The target is an SCP-2 sterol transfer family protein from Actinocorallia, possibly a single domain of it.

Target sequence: MDDAPAESPFSQRVISLTRSWPHLRVERADCGVGVALTVDGGQVAHLHDDDAELLVGRASVDRIRPALECAGRIIPDGPAIRVRLEGESDVKLLLTLLSVAIKARRTEEGNGPWCRVARHRLAVP

Starting minibinder: MKKGYKKKLKKLLKKEKPYLSKAEQKIFKVAIDFINDDDEKDEVGYKAIKNDMKYLKKEKLKQ

All structures and effects described here are a structural model's predictions, plausible but unverified by experiment.

## Mutant 1: F34Q

F34, in the binder's second helix, rests against target V100 and K103. What does F34Q do?

Result: It is predicted to diminish binding sharply. Glutamine keeps V100 and hydrogen-bonds to target S60, but loses K103. The polar contact probably cannot replace a ring covering nonpolar surface.

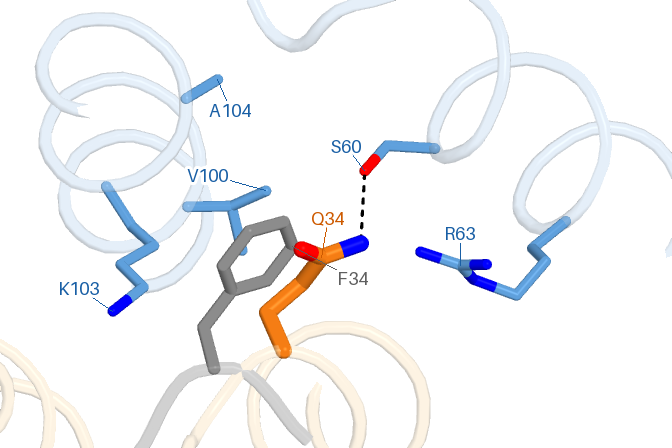
F34Q near target S60, V100 and K103, with the old side chain gray, the new one orange and target residues blue. The close-ups each come from a single predicted structure, whose polar contacts are dashed; a bond that most other predictions lack is treated as absent in the text.

## Mutant 2: E59T

Binder E59, in the third helix, only grazes target S89. How does E59T fare?

Result: Computed binding goes far down, and the model finds no reliable placement for the binder. So faint an original contact does not explain the loss.

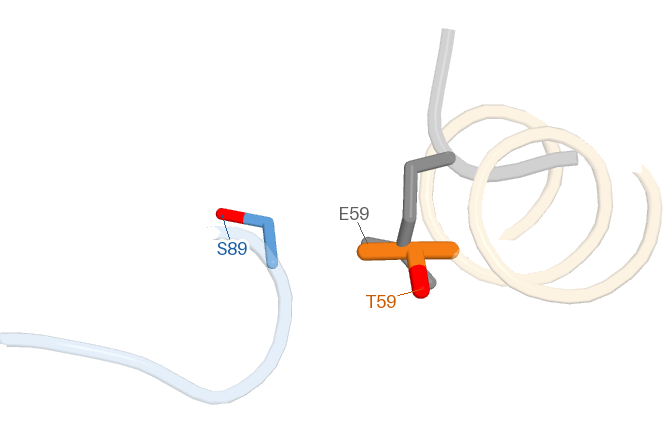
E59T beside target S89.

## Mutant 3: D33Y

D33, in the binder's second helix, forms a salt bridge with target R63. What follows from D33Y?

Result: The change is predicted to be very damaging, leaving the binding mode uncertain. A bulky, neutral tyrosine presumably cannot stand in for the charge pair.

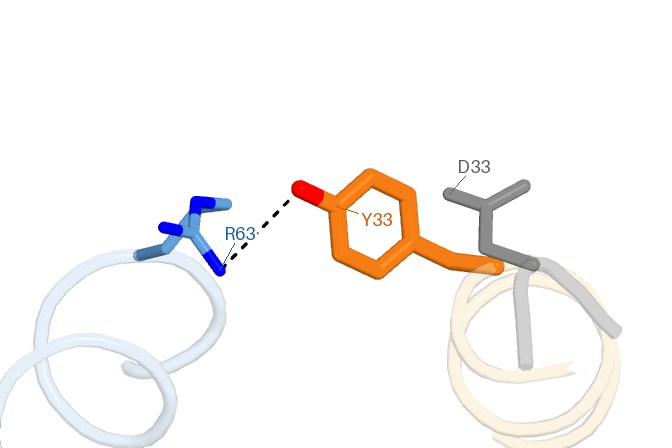
D33Y beside target R63.

## Mutant 4: F28I

On the same helix, binder F28 lies against target L93 and T96. What is the effect of F28I?

Result: This mutant underperforms badly in silico and has no dependable pose. Isoleucine is also hydrophobic, so the ring's reach or flat shape may be what matters.

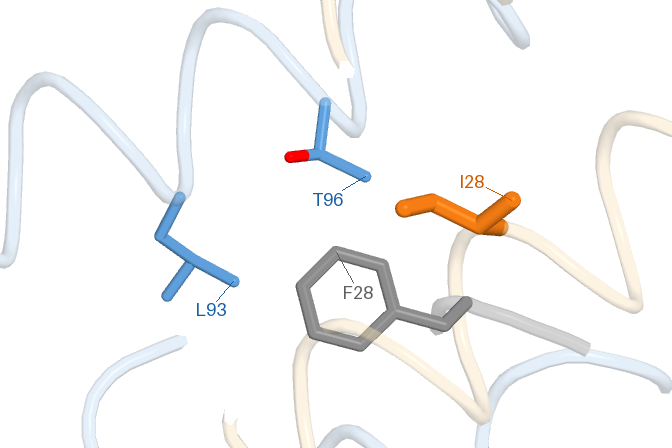
F28I with target L93 and T96.

## Mutant 5: I49N

Binder I49, in the third helix, brushes target T96 and S99. What happens with I49N?

Result: It is predicted to destabilize the complex severely, and no clear docking emerges. The light contacts explain little, though a polar asparagine might disturb the binder's own packing.

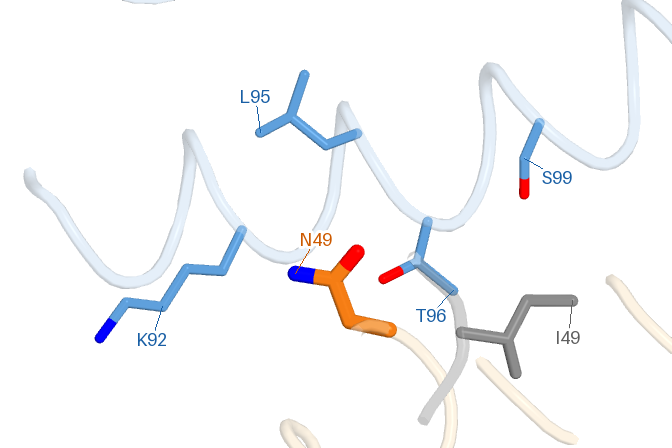
I49N near target K92, L95, T96 and S99.

## Mutant 6: K29R, V30S, A31V

In the binder's second helix, V30 sits against target R63 and I64, while K29 skims R63 and A31 skims T96 and V100. How do K29R, V30S and A31V act together?

Result: Computed binding drops steeply, and the binder cannot be placed with confidence. Lost nonpolar contact at position 30 or crowding at 31 could contribute, but the changes cannot be separated.

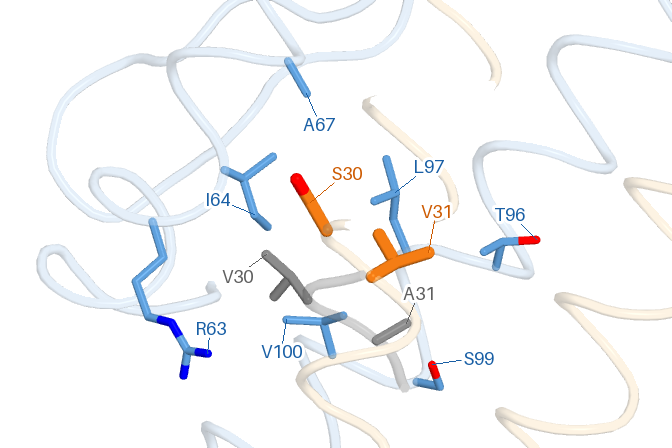
V30S and A31V near target R63, I64, T96 and V100.

## Mutant 7: E40P

Binder E40, at the start of the third helix, has no lasting contact with the target. What does E40P bring?

Result: It is predicted to boost binding, and this mutant becomes the working design. Proline makes no steady contact either, but may stiffen the helix's first turn, where it fits well. Elsewhere, binder F34 gains a backbone hydrogen bond to target K103, D42 nestles against K103, and A23 meets C70. Binder K26 and I27 lose target I64 and L97, respectively.

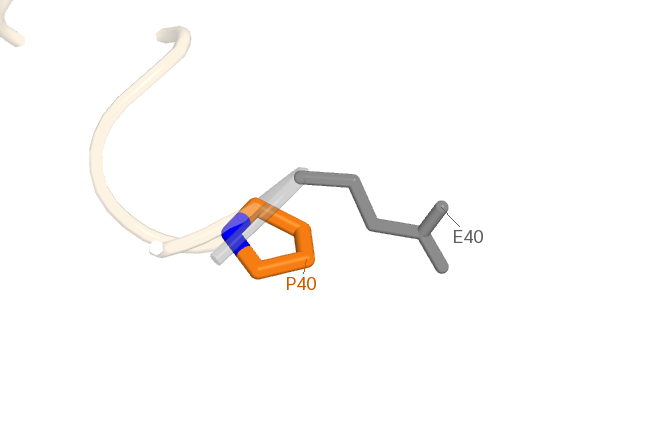
E40P, with no target residue close enough to draw.

## Mutant 8: D33A, F34W, D52S

Binder D33 pairs with target R63, and F34 now touches R63, V100, K103 and A104. Binder D52, in the third helix, leans on target K92 and hydrogen-bonds to T96. What comes of D33A, F34W and D52S?

Result: The combination is predicted to diminish binding greatly, and the binder shifts. Its W34 also reaches target S60 and I64, while S52 touches W21 and hydrogen-bonds to S99 and the L95 backbone. However, the R63 salt bridge disappears, and binder V44 leaves target W21 and P22. These losses may outweigh the gains, though no single change can be blamed.

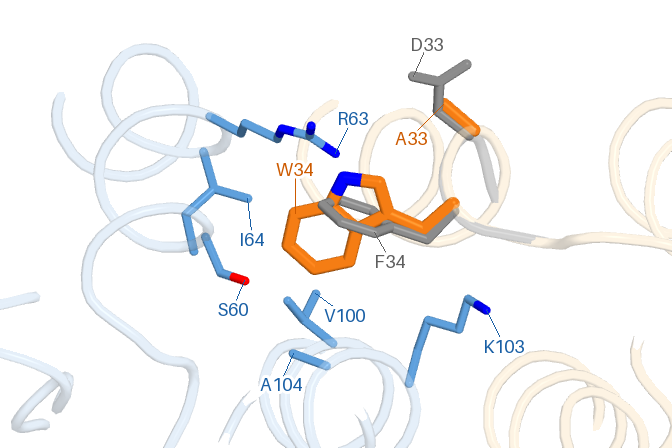
F34W and D33A near target R63, V100 and K103, with the old binder laid onto the new pose.

## Mutant 9: D42L

D42, in the binder's third helix, lies against target K103 and forms a salt bridge with it. How does D42L compare?

Result: Computed binding falls a long way, with no trustworthy pose. Leucine is similar in size but offers the lysine no polar partner, which likely accounts for the loss.

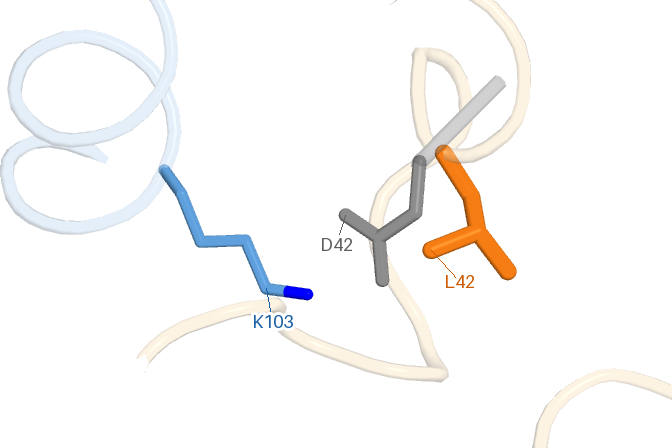
D42L beside target K103, with the mutant laid onto the earlier design's pose.

## Mutant 10: K41I

Next door, binder K41 rests against target R106. What does K41I change?

Result: The mutant outperforms the working design in silico and replaces it. I41 settles against target W21, I102 and K103. Binder D38 and D39 gain salt bridges to K103 and R106, respectively, and P40 meets target P22, although D42 packs less closely on K103. Isoleucine probably both covers a nonpolar patch and removes a positive charge from a positive neighborhood.

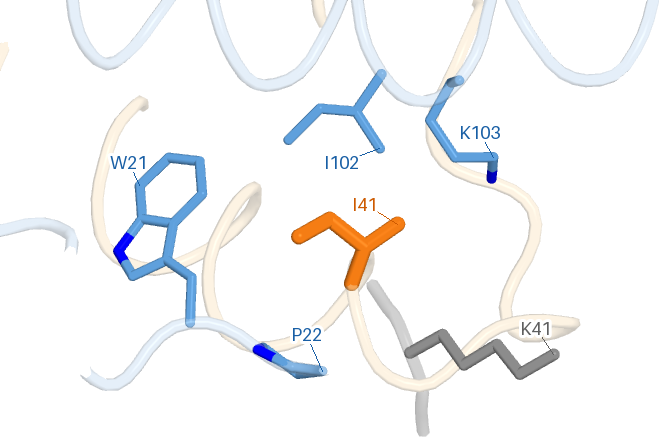
K41I near target W21, P22, I102 and K103, with the old binder laid onto the new pose.

## Mutant 11: E24Q, A48S, D52G

Binder E24, in the second helix, now lacks a steady partner. In the third, A48 touches target L95, and D52 engages K92 and T96. What do E24Q, A48S and D52G do?

Result: Together they are predicted to be highly damaging, and the pose moves. Binder S48 contacts target W21 and S99 and hydrogen-bonds to the L95 backbone, but Q24 and G52 only brush the surface. Binder I27 and A31 gain target T96, while F34 comes away from K103 and A104. The shift may be the cost, but its cause is not isolated.

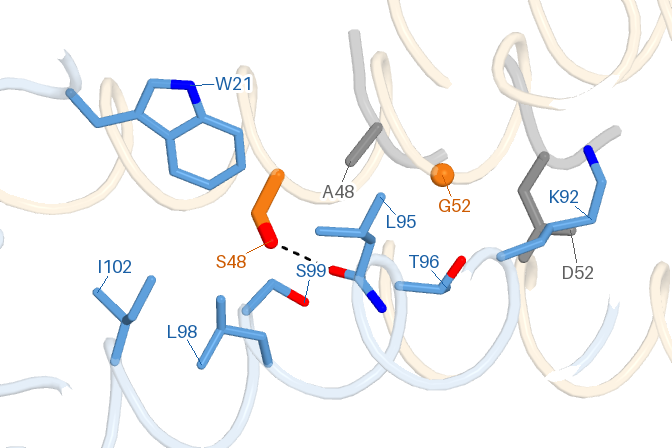
A48S and D52G near target W21, K92, L95, T96 and S99.

## Mutant 12: D42T

Binder D42 still has its salt bridge to target K103. Where does D42T lead?

Result: Computed binding goes down. Threonine hydrogen-bonds to K103, and binder D39 takes over from D38 in pairing with that lysine. Taken with D42L, this suggests that a polar group partly substitutes for the negative charge.

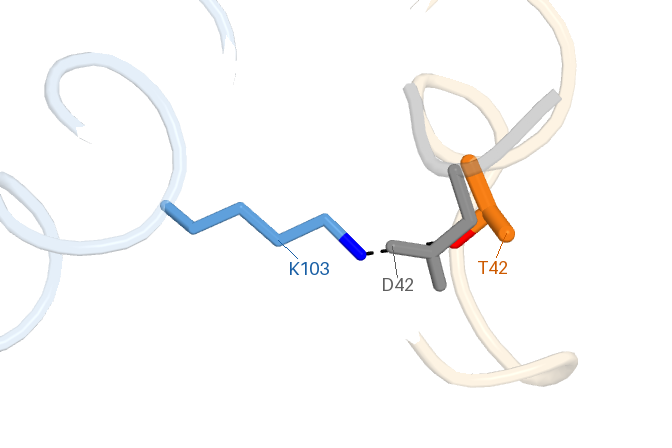
D42T beside target K103.

## Mutant 13: E24Q, G45I, A48S

Binder G45, in the third helix, just skims target S99. Binder A48 touches target L95, and E24 has no steady contact. How does the set E24Q, G45I and A48S perform?

Result: It is predicted to stabilize the complex, and all three changes enter the working design. Binder I45 lies against target S99 and K103, Q24 against L93, and S48 against W21. Binder K26 and I27 gain target I64, though F34 loses R63 and its backbone bond to K103.

Mutant 11 shares E24Q and A48S, which points to G45I, perhaps filling a gap and firming the helix. That mutant also carries D52G, however, so the credit is uncertain.

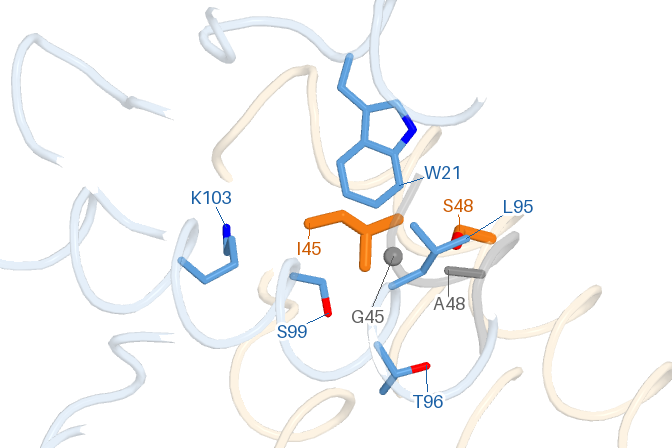
A48S and G45I near target W21, L95, S99 and K103.

## Mutant 14: A23P, D39L, S48L

Binder A23, in the second helix, grazes target A67 and L68. The binder's loop residue D39 hydrogen-bonds to target H23 and pairs with R106, while S48 touches W21. What results from A23P, D39L and S48L?

Result: This mutant underperforms by a wide margin in silico and docks differently. Binder P23 and L39 have no lasting contacts, and L48 meets target L97 instead of W21. Lost polar links or added bulk at 48 could each be involved.

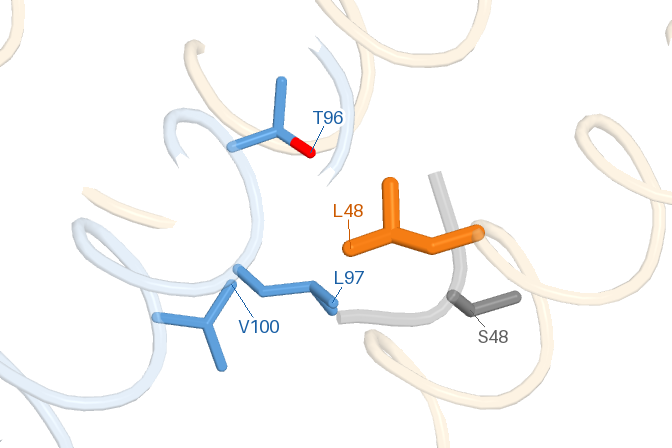
S48L near target T96, L97 and V100, with the old binder laid onto the new pose.

## Mutant 15: D52G

Binder D52 still leans on target K92 and hydrogen-bonds to T96. What does D52G do alone?

Result: It is predicted to be tolerated, with binding about unchanged, and the working design keeps D52. Glycine only brushes K92, while binder F34 loses target A104 and I45 loses K103. The T96 hydrogen bond seems dispensable here, so mutant 11's decline probably depends on its combination of changes or its different background.

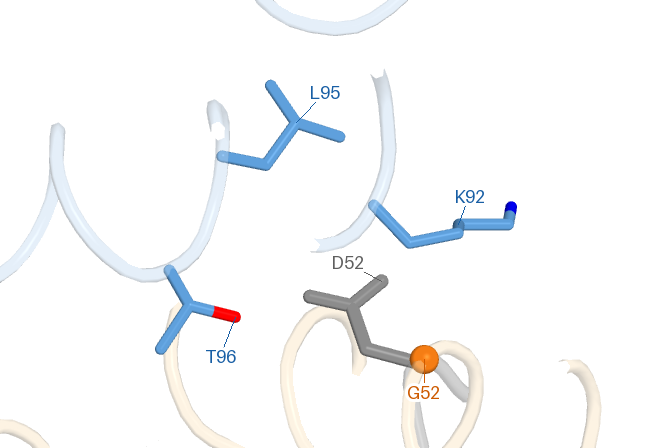
D52G near target K92, L95 and T96.

## Mutant 16: I27T

I27, in the binder's second helix, nestles among target I64, I74, L93, T96 and L97. What is the effect of I27T?

Result: It is predicted to diminish binding. Threonine merely grazes A67 and L93. Binder A23 and K26 gain target C70, but Q24 loses L93, and K26 loses R63 and I64. The smaller, more polar side chain likely underfills this hydrophobic pocket.

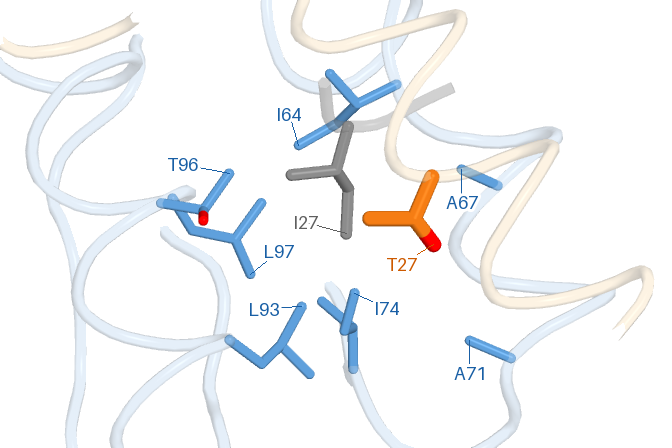
I27T near target I64, I74, L93, T96 and L97.

## What does this target want from a binder?

The best design is mutant 13, carrying E24Q, E40P, K41I, G45I and A48S. It far outperforms the starting design in silico, and its interface is modelled with confidence.

Final sequence: MKKGYKKKLKKLLKKEKPYLSKAQQKIFKVAIDFINDDDPIDEVIYKSIKNDMKYLKKEKLKQ

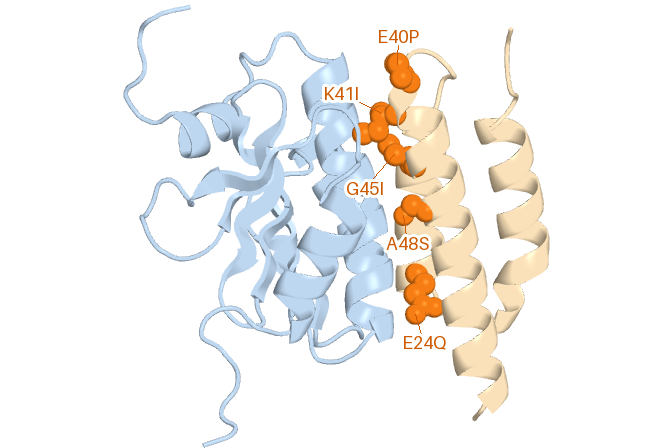
The final complex, with the target pale blue, the binder pale orange and side chains that differ from the start as orange spheres.

The predictions favor a nonpolar face on the binder's second helix: isoleucine at 27 among target I64, L93 and L97, and phenylalanines at 28 and 34 against T96 and V100, respectively. Binder V30 adjoins them, though it is never changed alone.

On the third helix they favor proline at 40 and isoleucine at 41, near target P22 and I102. Isoleucine at 45, over S99 and K103, has support only as part of a combination. Binder V44 and S48 cover target W21, while Y55 and L56 lie against S89.

The target's positive charges appear to want acidic partners: binder D33 for R63, D38 and D42 for K103, and D39 for R106. The hydrogen bond from binder D52 looks optional.

The predictions argue against neutralizing binder D33 or D42, putting lysine beside target R106, or making binder positions 27, 28 and 34 smaller or more polar. Light contact is no guarantee that a position is free to change, since I49N and E59T both carry large predicted losses.